Side-chain replacements in a nanobody designed against a rubrerythrin-domain protein

The target was a rubrerythrin diiron-binding domain-containing protein from Eubacteriales. Its site spanned helices and adjoining loops, where aliphatic side chains lay among acidic ones.

Target sequence: MDSKLIEKLQTYIKAELGDAALYRELAKMAPNEMQMNLLMDMAADEQSHADDFKIIYKDLTGEVYRPPIPPSNLNMPYTDILRDRVIDETGDFRKYMHDHQEYFADETLREAFFRAGIDENVHAVRLLNFINSPE

Starting nanobody (VHH) sequence: EVQLVESGGGLVQPGGSLRLSCAASGFTLSSYISSWVRQAPGKGLEWIGRIAIEGHTVYNPSLKSLVTISRDNSKNTLYLQMNSLRAEDTATYYCATRRRTLRPELAPIYWGQGTTVTVSS

Backbone model:
């Protein structure tokens, strides 16, 4: 059993749940319906990544991991939050694609990391579009 | 081909103990999620417990003090130890296993044929 993998899954579950909560809050701040709807879709994506990792965690450990969700920091303008998120999402894309390569022999991990990585890149592109679209 | 064969059932007196075995072939048992399930005559299936890939066990709370699940990887065999047996523990006992998957609700579950335990004086 890979204890580094167990710790990694805990970290990722917590981060993805926090990101889902953040995108739900950002959707409330969105200037139009299109951005609101896409931010809610992005929140759903983050939740689904956490769900995948929870399934793997449970199969490996026998336990359900239910971390407290960190509070969202919303003490800045909407577009500044989006700019910070672009940095985080592009970093997460690289991180998950490295994990995808590292765990490629494991079909379940390969699938989970690939989908999470692709979704984070899609999110970064959407966030850039929102930043450049005032309305 | 995945195969599971239970053994060790039989007649046992109340208060007695019994260890059931589930021998796996065609796959490595420690790479799968494995469970014990029982069915008393005329009743539905009752989940006993499971063993995770790393070896952690989770039990039905009503049975936790009476049962222990273990796995011997060198023999590719799952065990169910039962203690302080009562008449209501009379049942057919099955082992069941499935692969890891992101869609566990859709995963095929592989069952053994079962072994019968009768608790009677």

Numbering is sequential along each chain and follows no antibody scheme. All structures were computed, and each outcome reflects a prediction about the interface rather than a measured affinity.

In the starting model, the binder's CDR2 ran along target residues Asp59 to Glu63, where a helix ended in a loop. CDR3 lay against the same helix, from target Asp52 to Leu60, and reached a second segment between Asp106 and Ala112. Target Asp59 also met Ile33 of CDR1 and formed a salt bridge with Arg98 of CDR3. Each round altered the best design so far, called the parent, and was compared with it.

1. Ala52 to Gly, in CDR2, was predicted to bind worse. The alanine had rested against target Thr61, and the variant could not be placed on the target with confidence. Losing the methyl group probably removed that contact and made the loop more flexible.

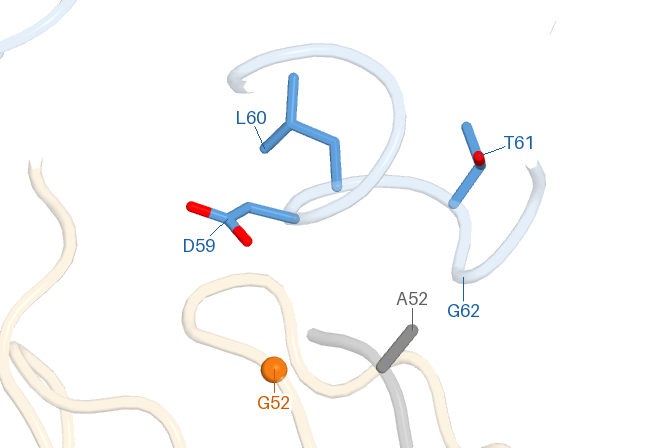
Ala52 to Gly beside target Asp59, Leu60, Thr61 and Gly62, with the old residue in gray, the new in orange and the target's in blue. Dashes in these pictures mark polar contacts in a single prediction; the text counts only contacts that most of the models share.

2. Ile53 to Lys and Glu54 to Met, made together in CDR2, gave a variant predicted to bind worse. In the parent, Ile53 and Glu54 formed backbone hydrogen bonds with target Asp59 and Leu60, respectively. Both lay against Leu60, and Glu54 also touched target Met1 and Thr61. No reliable pose emerged for the variant. A charged lysine may have suited Leu60 poorly, but the replacements were not separated.

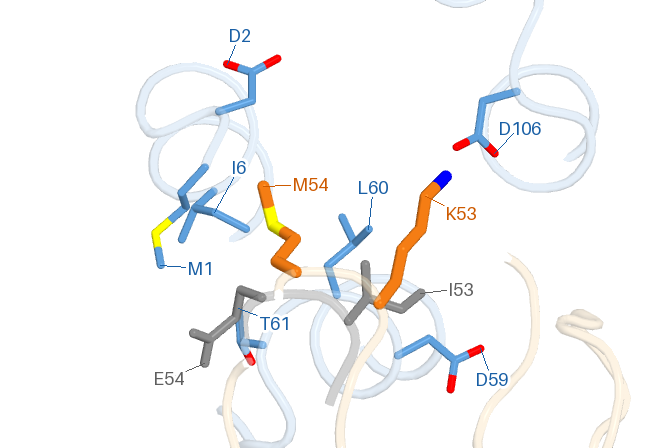
Ile53 to Lys and Glu54 to Met, with target Met1, Ile6, Asp59, Leu60 and Thr61.

3. With Arg100 to Lys and Pro104 to Val in CDR3, the nanobody was predicted to bind far worse. Arg100 had stretched across target Asp59 and Leu60 to a salt bridge with Asp106, while Pro104 sat against target Ile55. The variant's placement was uncertain. Lysine retained the charge but lacked arginine's reach, and valine lacked proline's backbone constraint, so either could have contributed.

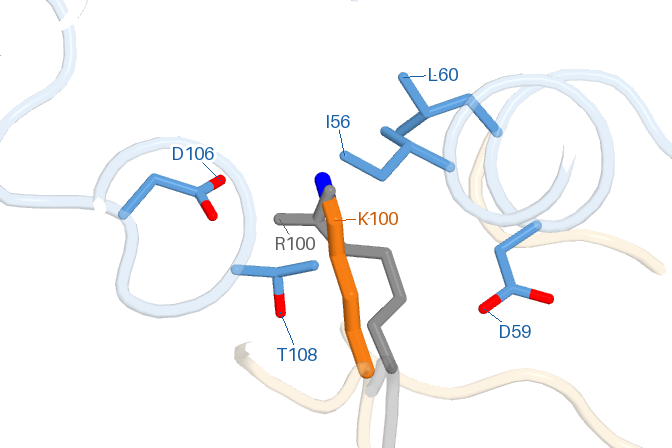
Arg100 to Lys, overlaid on the parent's pose, near target Asp59, Leu60 and Asp106.

4. The single replacement Arg100 to His was predicted to bind far worse. No dependable complex was obtained. Histidine, shorter and mostly neutral, presumably could not maintain the salt bridge to target Asp106.

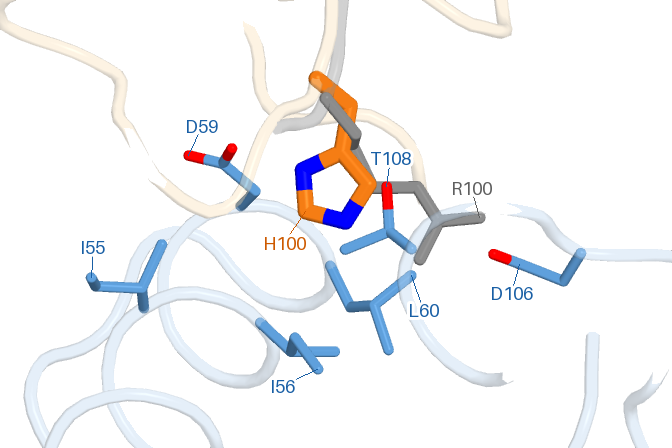
Arg100 to His among target Ile56, Asp59, Leu60, Asp106 and Thr108.

5. Ile33 to Pro in CDR1 was paired with Ile53 to Ser in CDR2, and predicted binding was far worse. The isoleucines had leaned on target Asp59 and Leu60, respectively, and the variant found no convincing pose. Proline may have distorted the backbone, and serine offered little nonpolar surface, but their shares of the loss were unknown.

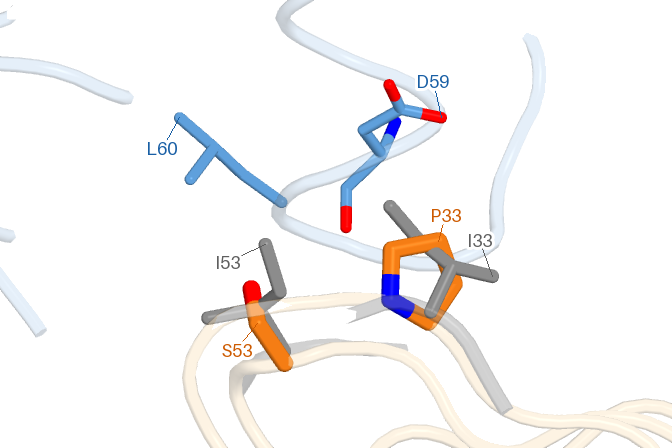
Ile33 to Pro and Ile53 to Ser, overlaid on the parent's pose, with target Asp59 and Leu60.

6. Arg100 to Tyr produced a design predicted to bind far worse. Its position on the target was unresolved. As with histidine, a neutral ring seemed a poor substitute for a positive charge facing target Asp106.

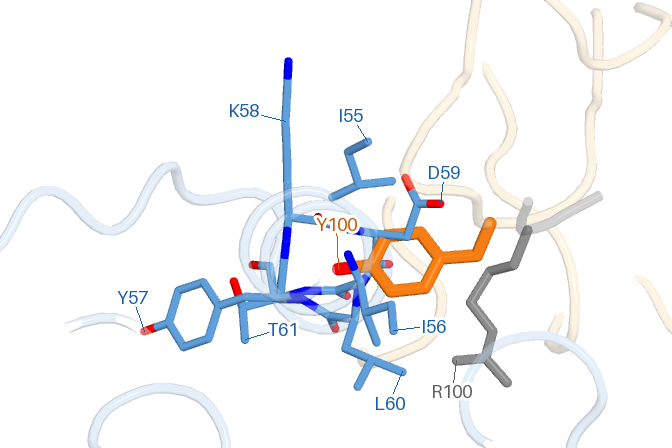
Arg100 to Tyr, overlaid on the parent's pose, alongside target Ile55 through Thr61.

7. His56 to Lys, in CDR2, was predicted to bind far better. The histidine had touched target Gly62 and Glu63 and made a hydrogen bond to the latter. Lysine stayed against Glu63 and formed a salt bridge with it, so pairing opposite charges was the likely source of the gain. Elsewhere, binder Ile53 gained packing against target Asp59, while Arg100 lost it. This variant became the parent.

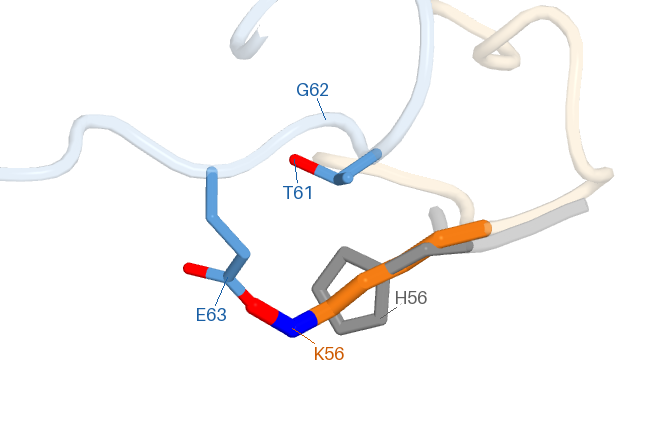
His56 to Lys beside target Thr61, Gly62 and Glu63.

8. Arg100 to Tyr, now made with Lys56 present, was predicted to bind worse. The tyrosine settled against target Ile56, Asp59 and Thr108, but the salt bridge to Asp106 was gone. Binder Arg103 also lost a salt bridge with target Asp52, and Ile53 lost its packing against Asp59. The ring's new contacts apparently did not repay these losses.

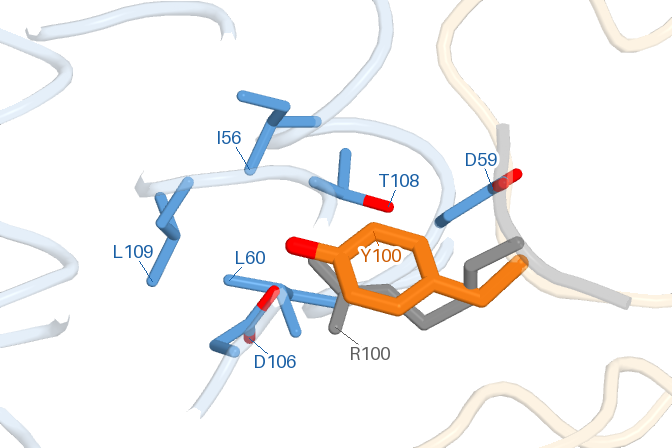
Arg100 to Tyr with target Ile56, Asp59, Asp106 and Thr108.

9. After Thr101 to Asn in CDR3, the design was predicted to bind far worse. The threonine had only grazed target Ile55, Asp59 and Thr108, and the variant had no trustworthy pose. Such light contacts did not explain so large an effect, which may instead have involved the shape of the loop.

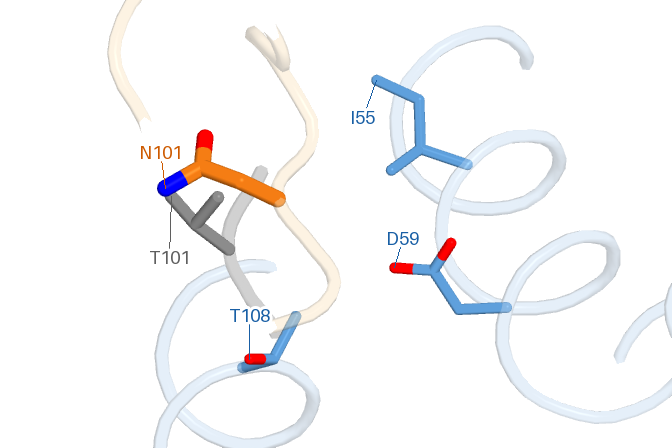
Thr101 to Asn, overlaid on the parent's pose, near target Ile55, Asp59 and Thr108.

10. Ile53 to Phe and Thr101 to Phe were together predicted to bind far worse. Ile53 had fitted against target Asp59 and Leu60, whereas Thr101 made only glancing contact. The variant could not be positioned reliably. Either ring may have been too bulky for its place.

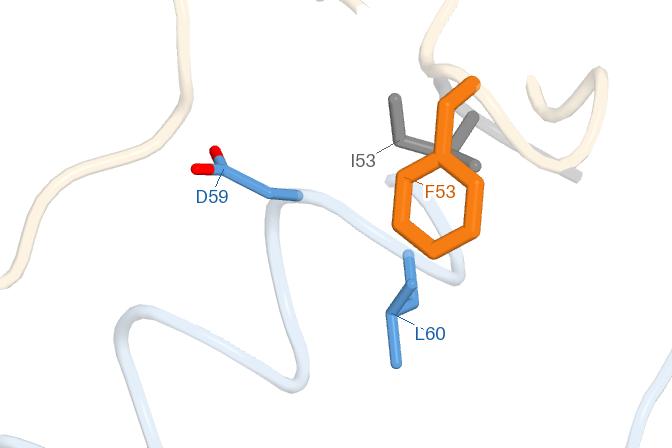
Ile53 to Phe, overlaid on the parent's pose, with target Asp59 and Leu60.

11. Thr101 to Ser left predicted binding about the same, and the parent was retained. Like threonine, serine just brushed target Ile55, Asp59 and Thr108. Taken with rounds 9 and 10, this suggested that a small hydroxyl side chain suited the position and that the methyl group was dispensable.

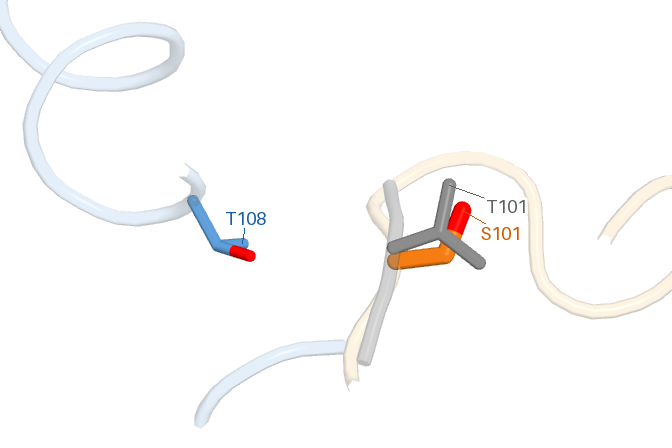
Thr101 to Ser next to target Thr108.

12. The variant carrying Arg100 to Thr was predicted to bind far worse. Threonine touched target Asp59 and hydrogen-bonded to Thr108, but the binder shifted on the target. The salt bridge to Asp106 disappeared, as did that between binder Arg103 and target Asp52. Neutral hydrogen bonds seemed unable to stand in for these charge pairs.

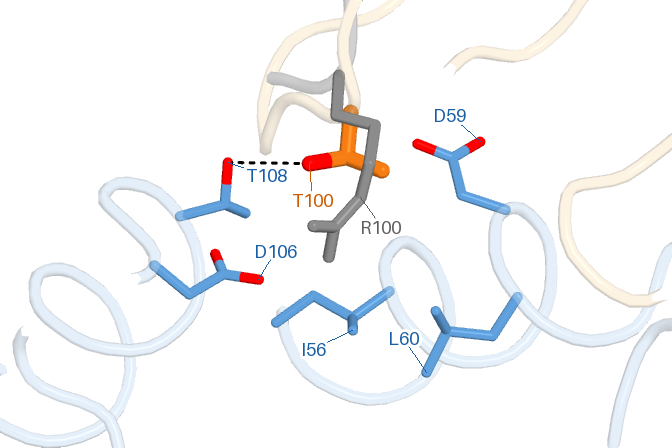
Arg100 to Thr among target Asp59, Leu60, Asp106 and Thr108.

13. With Glu54 to Leu in CDR2, the nanobody was predicted to bind better. Glutamate had lain against target Met1 and Leu60. Leucine contacted Asp2, Ile6 and Leu60 and preserved the backbone hydrogen bond to Leu60. A nonpolar side chain probably matched this largely hydrophobic patch, and removing a negative charge near target Asp2 may also have helped. The replacement was carried forward.

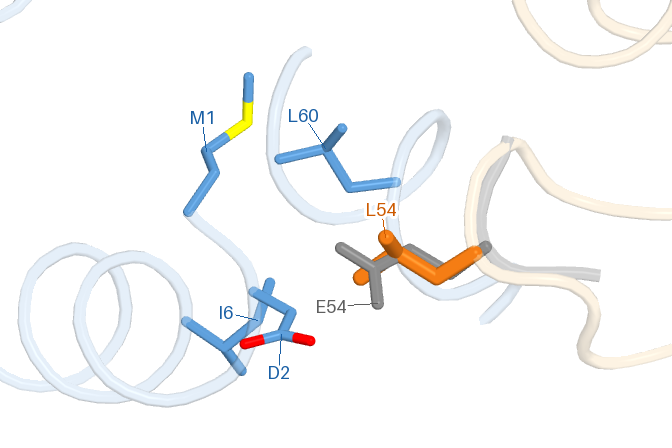
Glu54 to Leu with target Met1, Asp2, Ile6 and Leu60.

14. Ile53 to Val and Val58 to Asn, both in CDR2, were jointly predicted to bind better. Val53 kept the isoleucine's contacts with target Asp59 and Leu60, including the backbone hydrogen bond. Asn58 only skimmed target Gly62, against which Val58 had rested, and binder Arg100 gained contact with Leu60. These modest changes did not clearly explain the gain, and neither replacement could be credited alone. Both passed into the parent.

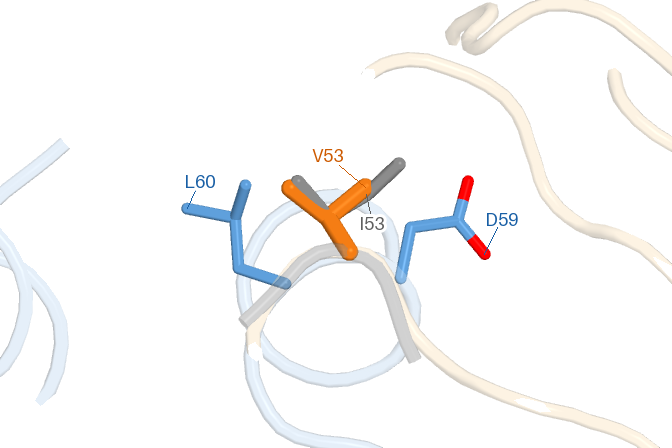
Ile53 to Val beside target Asp59 and Leu60.

15. Combining Val53 to Phe in CDR2 with Leu102 to Tyr in CDR3 gave a design predicted to bind far worse. Leu102 had nestled between helices, among target Asp52, Ile56, Thr108, Glu111 and Ala112. The variant yielded no credible pose. Tyrosine may have crowded that space, although Phe53, also present in round 10, could have been responsible.

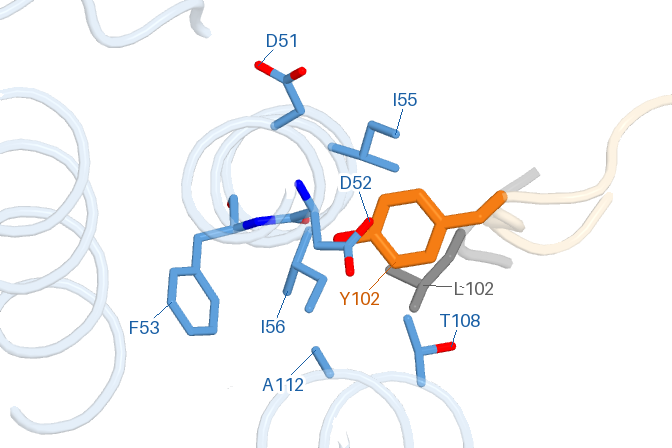
Leu102 to Tyr, overlaid on the parent's pose, among target Asp52, Ile56, Thr108 and Ala112.

16. Pro104 to Ala, in CDR3, was predicted to bind worse. The proline ring had pressed against target Ile55, whereas alanine made no consistent contact with the target. The loss probably reflected reduced hydrophobic contact, perhaps with a looser loop.

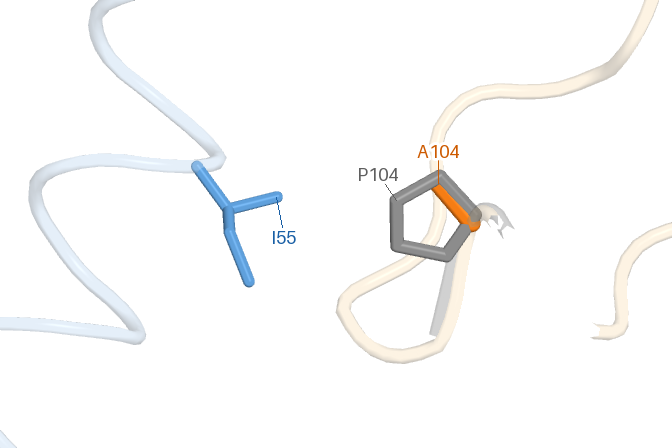
Pro104 to Ala next to target Ile55.

17. With Leu54 to Phe and Asn58 to Ser in CDR2, predicted binding was essentially unchanged, and the parent was kept. Phenylalanine retained leucine's contacts with target Met1, Ile6 and Leu60, including the backbone hydrogen bond, and also reached Asp2. Ser58 had no persistent target contact, and binder Arg100 no longer lay against Leu60. The patch appeared to tolerate a larger hydrophobic group, though opposing effects could have cancelled.

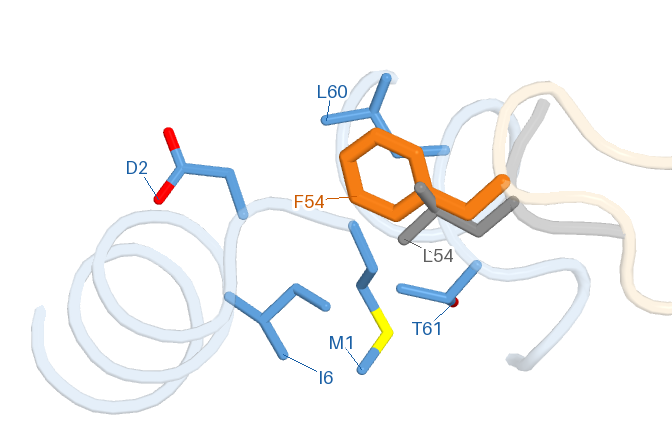
Leu54 to Phe with target Met1, Asp2, Ile6, Leu60 and Thr61.

The best design overall came from round 14. It carried Ile53 to Val, Glu54 to Leu, His56 to Lys and Val58 to Asn, had a confidently modelled interface, and was predicted to bind far better than the starting nanobody.

Final sequence: EVQLVESGGGLVQPGGSLRLSCAASGFTLSSYISSWVRQAPGKGLEWIGRIAVLGKTNYNPSLKSLVTISRDNSKNTLYLQMNSLRAEDTATYYCATRRRTLRPELAPIYWGQGTTVTVSS

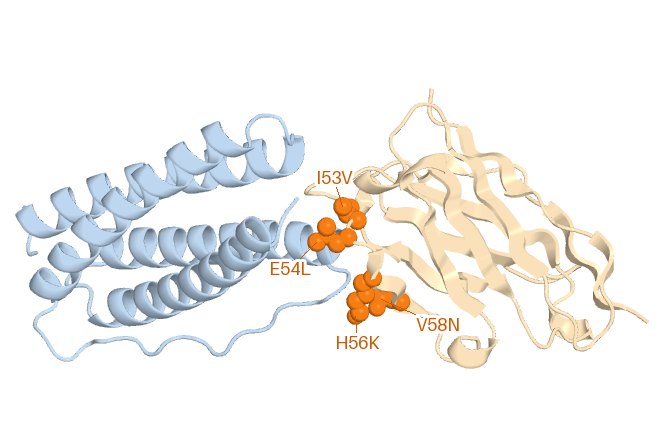
The whole final complex, with the target in pale blue, the binder in pale orange and the side chains that differ from the start as orange spheres.

The predictions favored a binder that met this target's acidic residues with long, positively charged side chains: Lys56 for target Glu63, Arg100 for Asp106 and, though it was never varied, Arg98 for Asp59. They also favored nonpolar contact, with Leu54 on the target's Met1, Ile6 and Leu60 patch and Pro104 on Ile55. The best model placed a compact Val53 beside target Leu60, Ile33 on Asp59 and Leu102 between the helices, although these positions were changed only in pairs. Backbone hydrogen bonds from binder positions 53 and 54 held CDR2 against the end of the helix. Position 101 accepted threonine or serine, and close contact from position 58 appeared unnecessary.

The predictions disfavored giving up Arg100, even for new contacts, as well as glutamate at 54, glycine at 52, asparagine at 101 and alanine at 104. On the weaker evidence of paired replacements, they also argued against aromatic, charged or small polar residues at 53, proline at 33 and tyrosine at 102.